# Tuning a nanobody against a DUF1499 protein

The target is a DUF1499 domain-containing protein from Fusobacteriia: MKYILILSLLLLVGCTPATKKETGIIQGKFYPCPTSPNCVSSMVIEKNSHYIKPIVYNNITRNLAKEKIIVILEKSKNTTIIEYNDEYIHAEVRSAFFKFIDDIEFYFPKDKNIIHVRSLARTGYSDFGVNRKRMEKIRVKFYE

The starting binder is a nanobody (VHH): EVQLVESGGGLVQAGGSLRLSCVASGITVSDNPLAWYRQPPGNERDWVATILIKTTFYADSVKGRFTVSRDNAKNTLYLQMNSLEPEDTATYYCWDLSRQIWGQGTLVTVSS

Predicted complex (target, then binder):
Amino acid sequence: MKYILILSLLLLVGCTPATKKETGIIQGKFYPCPTSPNCVSSMVIEKNSHYIKPIVYNNITRNLAKEKIIVILEKSKNTTIIEYNDEYIHAEVRSAFFKFIDDIEFYFPKDKNIIHVRSLARTGYSDFGVNRKRMEKIRVKFYE
Amino acid sequence: EVQLVESGGGLVQAGGSLRLSCVASGITVSDNPLAWYRQPPGNERDWVATILIKTTFYADSVKGRFTVSRDNAKNTLYLQMNSLEPEDTATYYCWDLSRQIWGQGTLVTVSS
Repeated sequence: MKYILILSLLLLVGCTPATKKETGIIQGKFYPCPTSPNCVSSMVIEKNSHYIKPIVYNNITRNLAKEKIIVILEKSKNTTIIEYNDEYIHAEVRSAFFKFIDDIEFYFPKDKNIIHVRSLARTGYSDFGVNRKRMEKIRVKFYE
Repeated sequence: EVQLVESGGGLVQAGGSLRLSCVASGITVSDNPLAWYRQPPGNERDWVATILIKTTFYADSVKGRFTVSRDNAKNTLYLQMNSLEPEDTATYYCWDLSRQIWGQGTLVTVSS
């Protein structure tokens, strides 16, 4: 009972438009997806409904893989890269008429030829698969 | 054909400043994501900074000391390096992200 009331108060505060959710890399991991279906992550087990496969690359360097992602994001509508460093890229996708923001994150471990991905909506419950579809479109462009 | 030609390297004392230039041909610097990398002696190339169409990002080791800018009239990318340290000694390279083209590099040596 107390946890439901506390959670409801936190959810009400977190339901304001443009409220920032946790993003970033902590000890090589994304923050967990919330329970709502509007988040996908490559860092959960495959049977989890939030799962999306990472982007695998071969025959290019880790740095080149990062730069391919940057070029794809720069060409994407309503997308702004807000953080870019050695192992991590964070971008926001903004609606023109709504204050909805999706976060897109990429992590580039030094010891594997994979790109871990996470994509989530900051507000709402369902995104009708938009975050998954967006990430799959990025995967297609990465291999072009 | 696309070419990137760096210049402005040299010897400078610690605490000093240098400005590097990267003159582009075959592309327009205002329309293309570009980057600066550096290769310290005996080491691999390290990322320094990336300039996108609207935003610039820097490696933590150079934030606050280095600034990237464009001069569209001269089709040139600049790297302004201030408060130089001996650890900044490296060959500095300009890089076209989209076409994967390097310049020839310019050597910067920072003496103690």

The site spans a helical stretch of the target, including N63, E67, I70 and E74, and a strand carrying I81 to Y84. On the helical side, binder Y37 (framework) hydrogen-bonds to target N63 and E67. Binder W95 (CDR3) also hydrogen-bonds to E67 and, like its neighbor L97, rests against it.

In the binder's CDR2, L52 bridges helix and strand by touching target I70, E74 and I81, while the backbone of I53 hydrogen-bonds to target E74. Binder F57 lies along the strand, and binder T50 and framework W47 meet target Y84.

Residues are numbered sequentially along each chain, without an antibody numbering scheme. Every structure and outcome here comes from computation, and none from measurement.

## 1. L52->I

Q: Does the position of the branch matter in the binder's bridging leucine?

A: L52->I is predicted to bind more weakly than the starting design. Leucine touches target I70, E74 and I81, whereas the variant has no reliable pose. Isoleucine is equally hydrophobic but branches nearer the backbone, so shape is the likely problem.

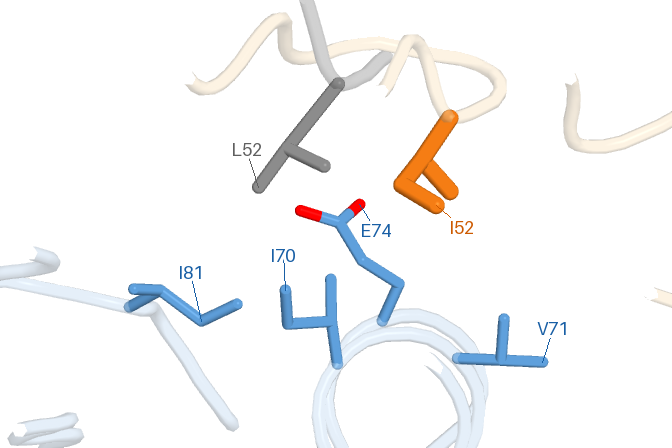
Binder L52->I beside target I70, V71, E74 and I81, with the old side chain gray, the new one orange and target residues blue. Only one of the repeated predictions is pictured each time, with dashes for its possible hydrogen bonds; some don't hold up in repeat predictions, and the text doesn't count them.

## 2. F57->L

Q: What happens when the binder's ring over the strand becomes aliphatic?

A: With F57->L, predicted affinity falls below that of the start. Phenylalanine covers target I81, I82, E83 and Y84. The variant cannot be placed with confidence, but a smaller side chain without a flat face would plausibly cover less of the strand.

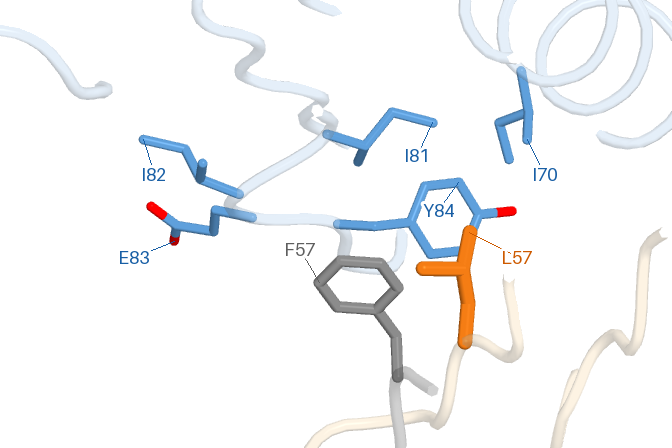
Binder F57->L with target I70 and the strand from I81 to Y84.

## 3. L52->N

Q: How does a polar amide fare at binder position 52, near target E74?

A: L52->N scores below the start. No dependable pose shows what replaces leucine's contacts. An amide could hydrogen-bond to a glutamate, but it is probably a poor partner for the hydrocarbon side chains of target I70 and I81.

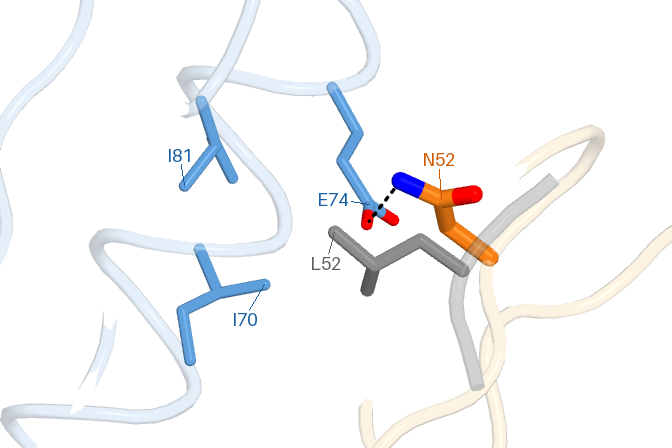
Binder L52->N near target I70, E74 and I81.

## 4. L52->Q

Q: Does a longer amide behave differently?

A: L52->Q is also predicted to bind worse than the start. Its placement is uncertain, and the extra reach apparently does not make up for losing leucine's nonpolar fit between target I70 and I81.

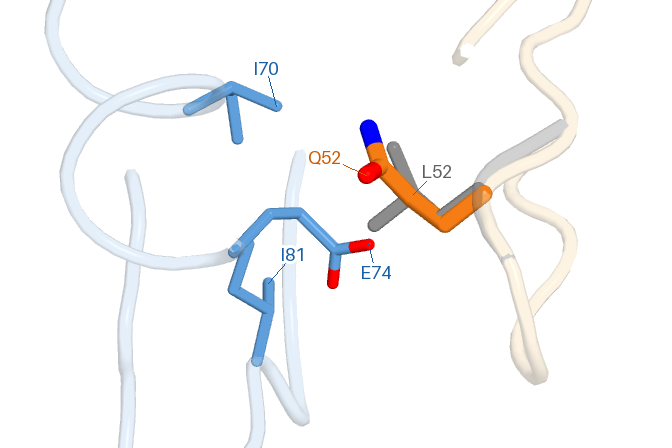
Binder L52->Q overlaid on the starting pose, with target I70, E74 and I81.

## 5. L52->F

Q: What about a larger hydrophobic residue in the same place?

A: Predicted affinity falls with L52->F, so the starting design remains the current lead. No trustworthy pose emerges. The ring may be too bulky for the space that leucine occupies among target I70, E74 and I81.

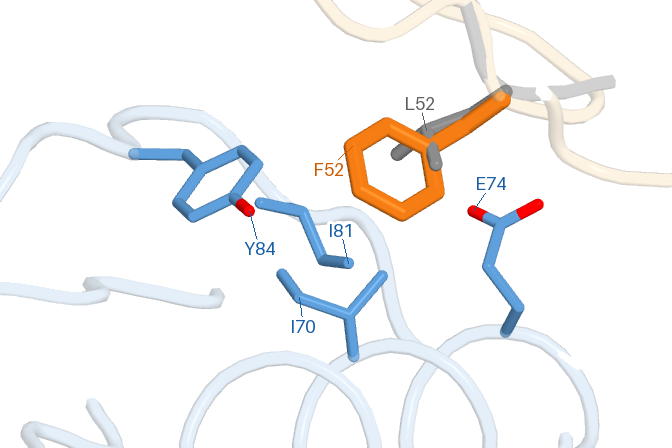
Binder L52->F superimposed on the starting pose, beside target I70, E74 and I81.

## 6. I53->P

Q: What does proline do at a CDR2 position whose backbone bonds to the target?

A: I53->P is predicted to bind far more tightly and becomes the current lead. The backbone hydrogen bond to target E74 disappears, and proline only grazes that residue. Elsewhere, binder Y37 now leans on target E67, and binder D60 comes close to the similarly charged target D86.

These contacts do not explain so large a gain. One possibility is that proline, by restricting the backbone, holds CDR2 in a shape suited to the site.

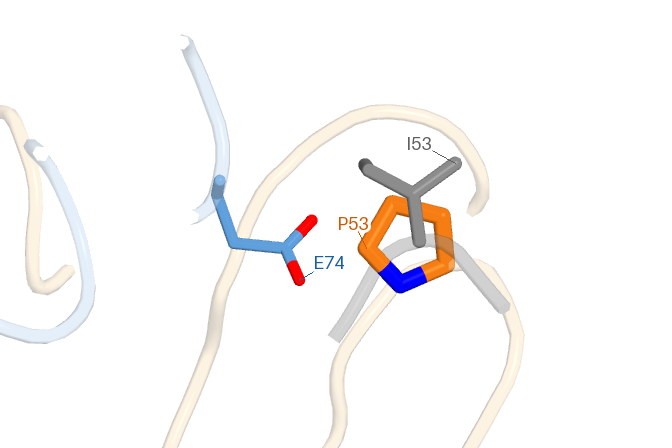
Binder I53->P next to target E74.

## 7. P33->L

Q: How does the lead respond when a CDR1 proline becomes leucine?

A: P33->L scores below the current lead. Proline has no consistent contact with the target, while leucine reaches target V71 and E74. The added contact does not account for the loss, though removing proline might loosen or shift the loop.

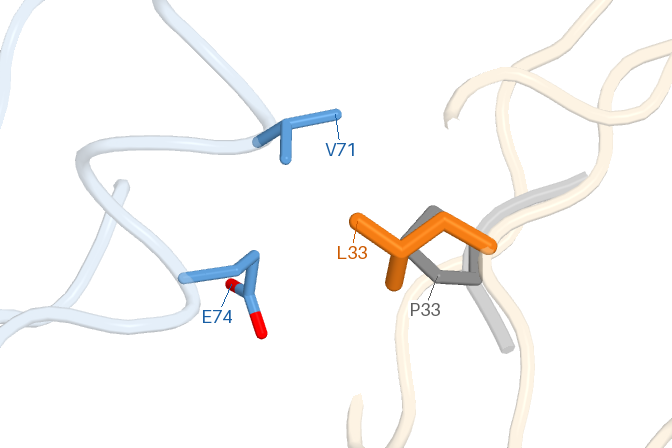
Binder P33->L facing target V71 and E74.

## 8. T55->L/L97->I

Q: What follows from pairing a more hydrophobic CDR2 residue with a leucine isomer in CDR3?

A: T55->L/L97->I is predicted to bind more weakly than the current lead. Binder position 55 only brushes target I81 with either side chain. Binder L97 touches target E67 and I70, but isoleucine keeps only E67. Binder Y37 also stops packing against E67, and binder D60 moves away from target D86. Poorer packing on the helix is a plausible cause, but neither mutation is tested alone.

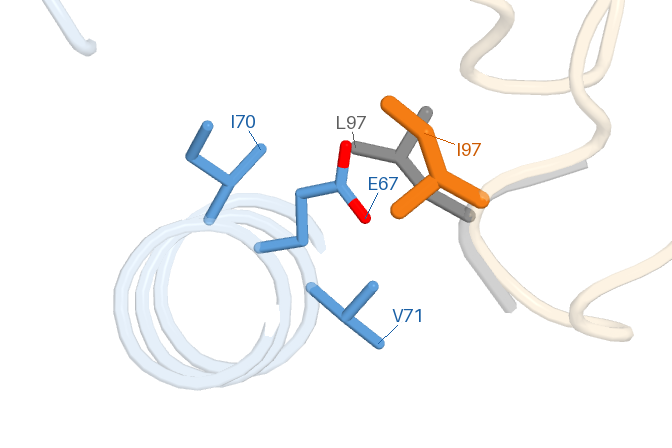
The binder's L97->I mutation with target E67, I70 and V71.

## 9. T55->L/L97->V

Q: And if the same pairing uses valine at binder position 97?

A: Predicted affinity falls far below the lead's with T55->L/L97->V. The variant has no reliable pose to compare with leucine's contacts at target E67 and I70. It differs from the previous variant only at position 97, which suggests that the shorter side chain reaches the helix even less well.

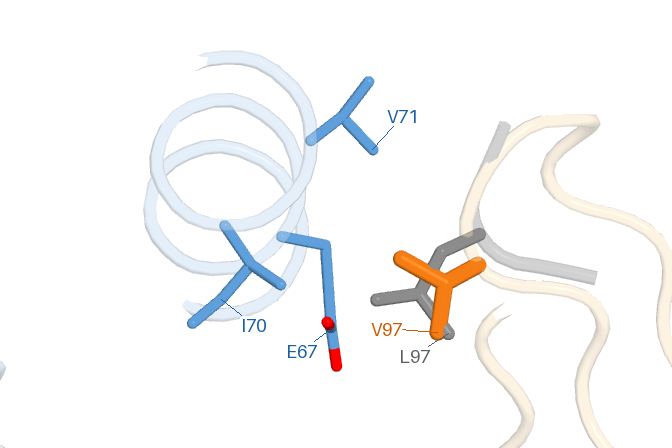
The binder's L97->V mutation with target E67, I70 and V71.

## 10. L52->Y/F57->I

Q: Can binder positions 52 and 57 trade their aliphatic and aromatic character?

A: L52->Y/F57->I is predicted to bind far worse than the current lead. In the lead, L52 meets target E74 and I81 while F57 covers the strand, but the variant cannot be confidently positioned. Crowding at 52, reduced coverage at 57, or both could be responsible.

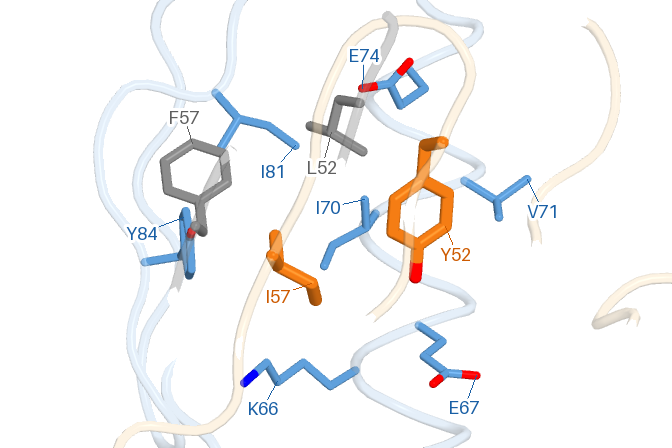
Binder L52->Y/F57->I among target residues including I70, E74, I81 and Y84.

## 11. T50->G

Q: How much does the small side chain at binder position 50 matter?

A: T50->G scores far below the current lead. Threonine sits against target Y84, and the variant yields no dependable pose. Glycine has no side chain to offer that ring and may also make CDR2 too flexible.

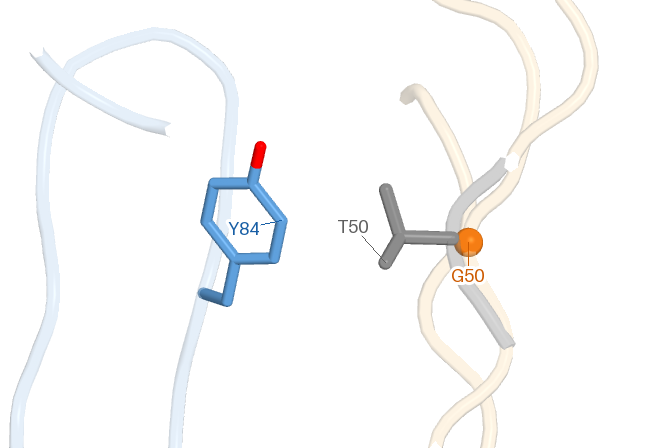
Binder T50->G overlaid on the lead's pose, beside target Y84.

## 12. L52->I

Q: Does isoleucine at binder position 52 fare differently with P53 beside it?

A: L52->I is predicted to bind far more weakly than the current lead. Leucine's contacts with target E74 and I81 give way to an uncertain placement. The apparent preference for leucine's shape persists in the proline-containing loop.

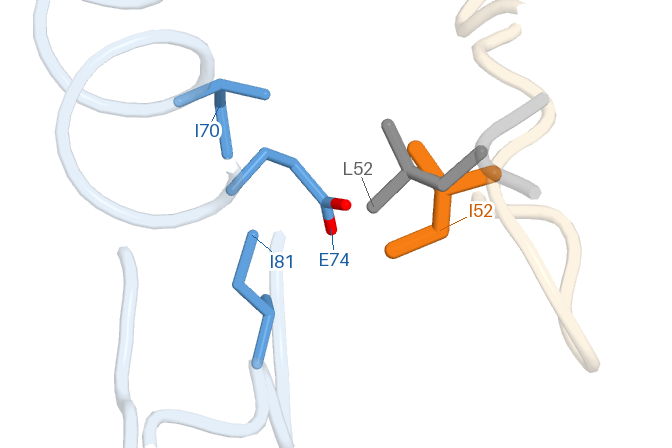
Binder L52->I in the P53 background, with target I70, E74 and I81.

## 13. S98->E

Q: What does a negative charge do at this CDR3 position?

A: Predicted affinity rises with S98->E, which joins I53->P in the current lead. Serine scarcely reaches target V71, whereas glutamate lies against it and forms a salt bridge with target K75. Its length and charge seem to suit this spot, with methylene groups for the valine and a carboxylate for the lysine. Binder D60 is also no longer close to target D86, which may ease repulsion.

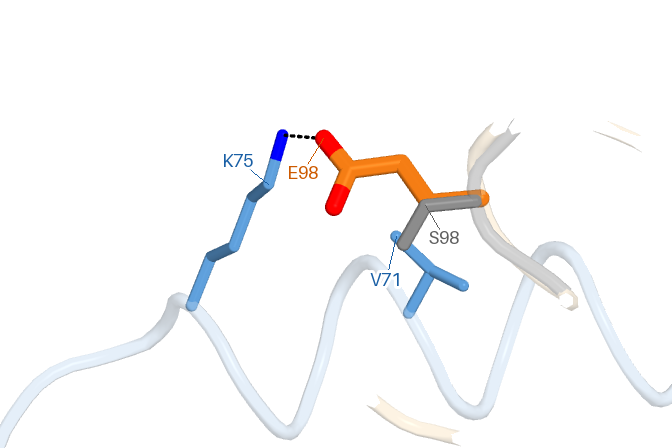
Binder S98->E with target V71 and K75.

## 14. P33->K

Q: How does a positive charge in CDR1 fare near target E74?

A: P33->K is predicted to bind worse than the current lead. Proline makes only glancing contact with E74 in this lead, and lysine packs against it without forming a salt bridge. Binder Y37 gains packing on target N63, but binder L52 loses target I81. Lysine may disturb the bridge to the strand while gaining no charge pair in return.

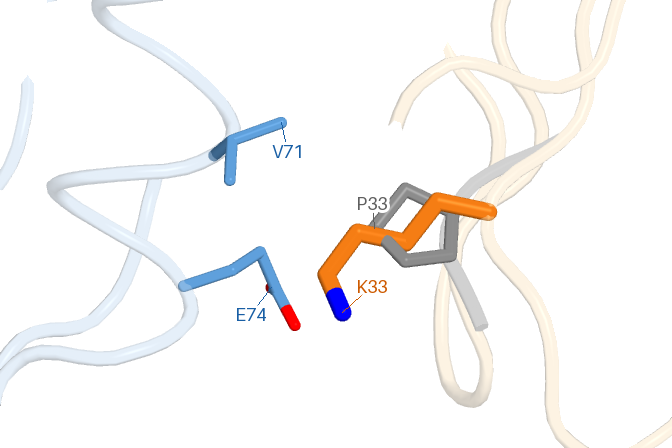
Binder P33->K near target V71 and E74.

## 15. P33->L/Q100->K

Q: What happens when leucine returns to binder position 33, together with a lysine in CDR3?

A: P33->L/Q100->K is predicted to bind better, and both mutations enter the current lead. Leucine rests on target V71 and E74, where proline only grazes E74. Lysine lightly touches target L64, where glutamine has no lasting contact. Binder L97 shifts from target I70 to V71, binder Y37 gains packing on target N63, and binder D60 again approaches target D86.

Fuller coverage of V71 may help. However, P33->L alone scores below the earlier lead in variant 7, so the gain could come from K100, from L33 working with E98, or from their combination.

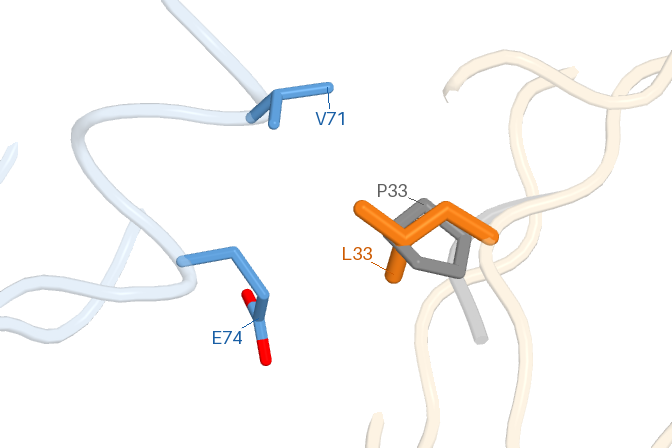
The binder's P33->L mutation in the E98 background, with target V71 and E74.

## 16. T28->A

Q: What is the effect of trimming a CDR1 threonine to alanine?

A: T28->A scores about level with the current lead and is not carried forward. Neither residue makes a persistent contact with the target, consistent with a position outside the interface.

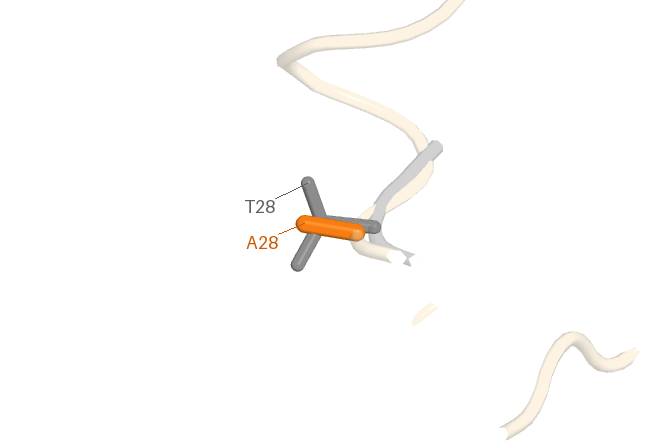
Binder T28->A, with no target residue near enough to draw.

## 17. L52->Y

Q: How does tyrosine fare at binder position 52 when F57 is left intact?

A: With L52->Y, predicted affinity falls sharply, and the current lead stands. Leucine touches target E74 and I81, while the variant has no credible pose. As with phenylalanine, an aromatic ring probably fits poorly between helix and strand.

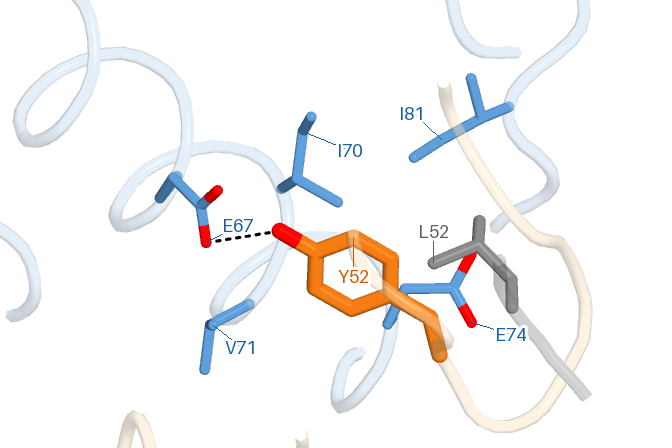
Binder L52->Y among target E67, I70, V71, E74 and I81.

## What this target wants from a binder

The best design carries P33->L/I53->P/S98->E/Q100->K and is predicted to bind far more tightly than the start: EVQLVESGGGLVQAGGSLRLSCVASGITVSDNLLAWYRQPPGNERDWVATILPKTTFYADSVKGRFTVSRDNAKNTLYLQMNSLEPEDTATYYCWDLERKIWGQGTLVTVSS

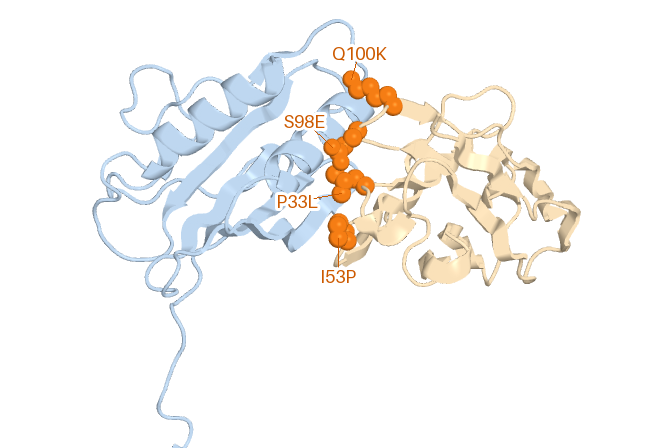
The whole final complex, with the target pale blue, the binder pale orange and side chains that differ from the start as orange spheres.

The predictions favor a binder that covers both helix and strand. Along the strand, they favor aromatic F57 over target I81 to Y84, with binder T50 and W47 against Y84. At binder position 52 they favor leucine over every replacement tried, and proline next door at 53 gives the largest predicted gain, perhaps through loop shape.

On the helix, binder Y37 and W95 supply aromatic side chains that hydrogen-bond to target E67, although these two and W47 are never varied. The predictions favor leucine at binder position 97, against target E67 and V71, and glutamate at 98 to pair with target K75. Binder L33, over target V71 and E74, is favored only in the design that also has E98 and K100.

The predictions argue against isoleucine, amides or aromatic rings at binder position 52, an aliphatic residue at 57, glycine at 50, lysine at 33, and isoleucine or valine at 97 combined with T55->L. At this site, matching the shape appears to matter more than simply adding hydrophobic bulk or contact.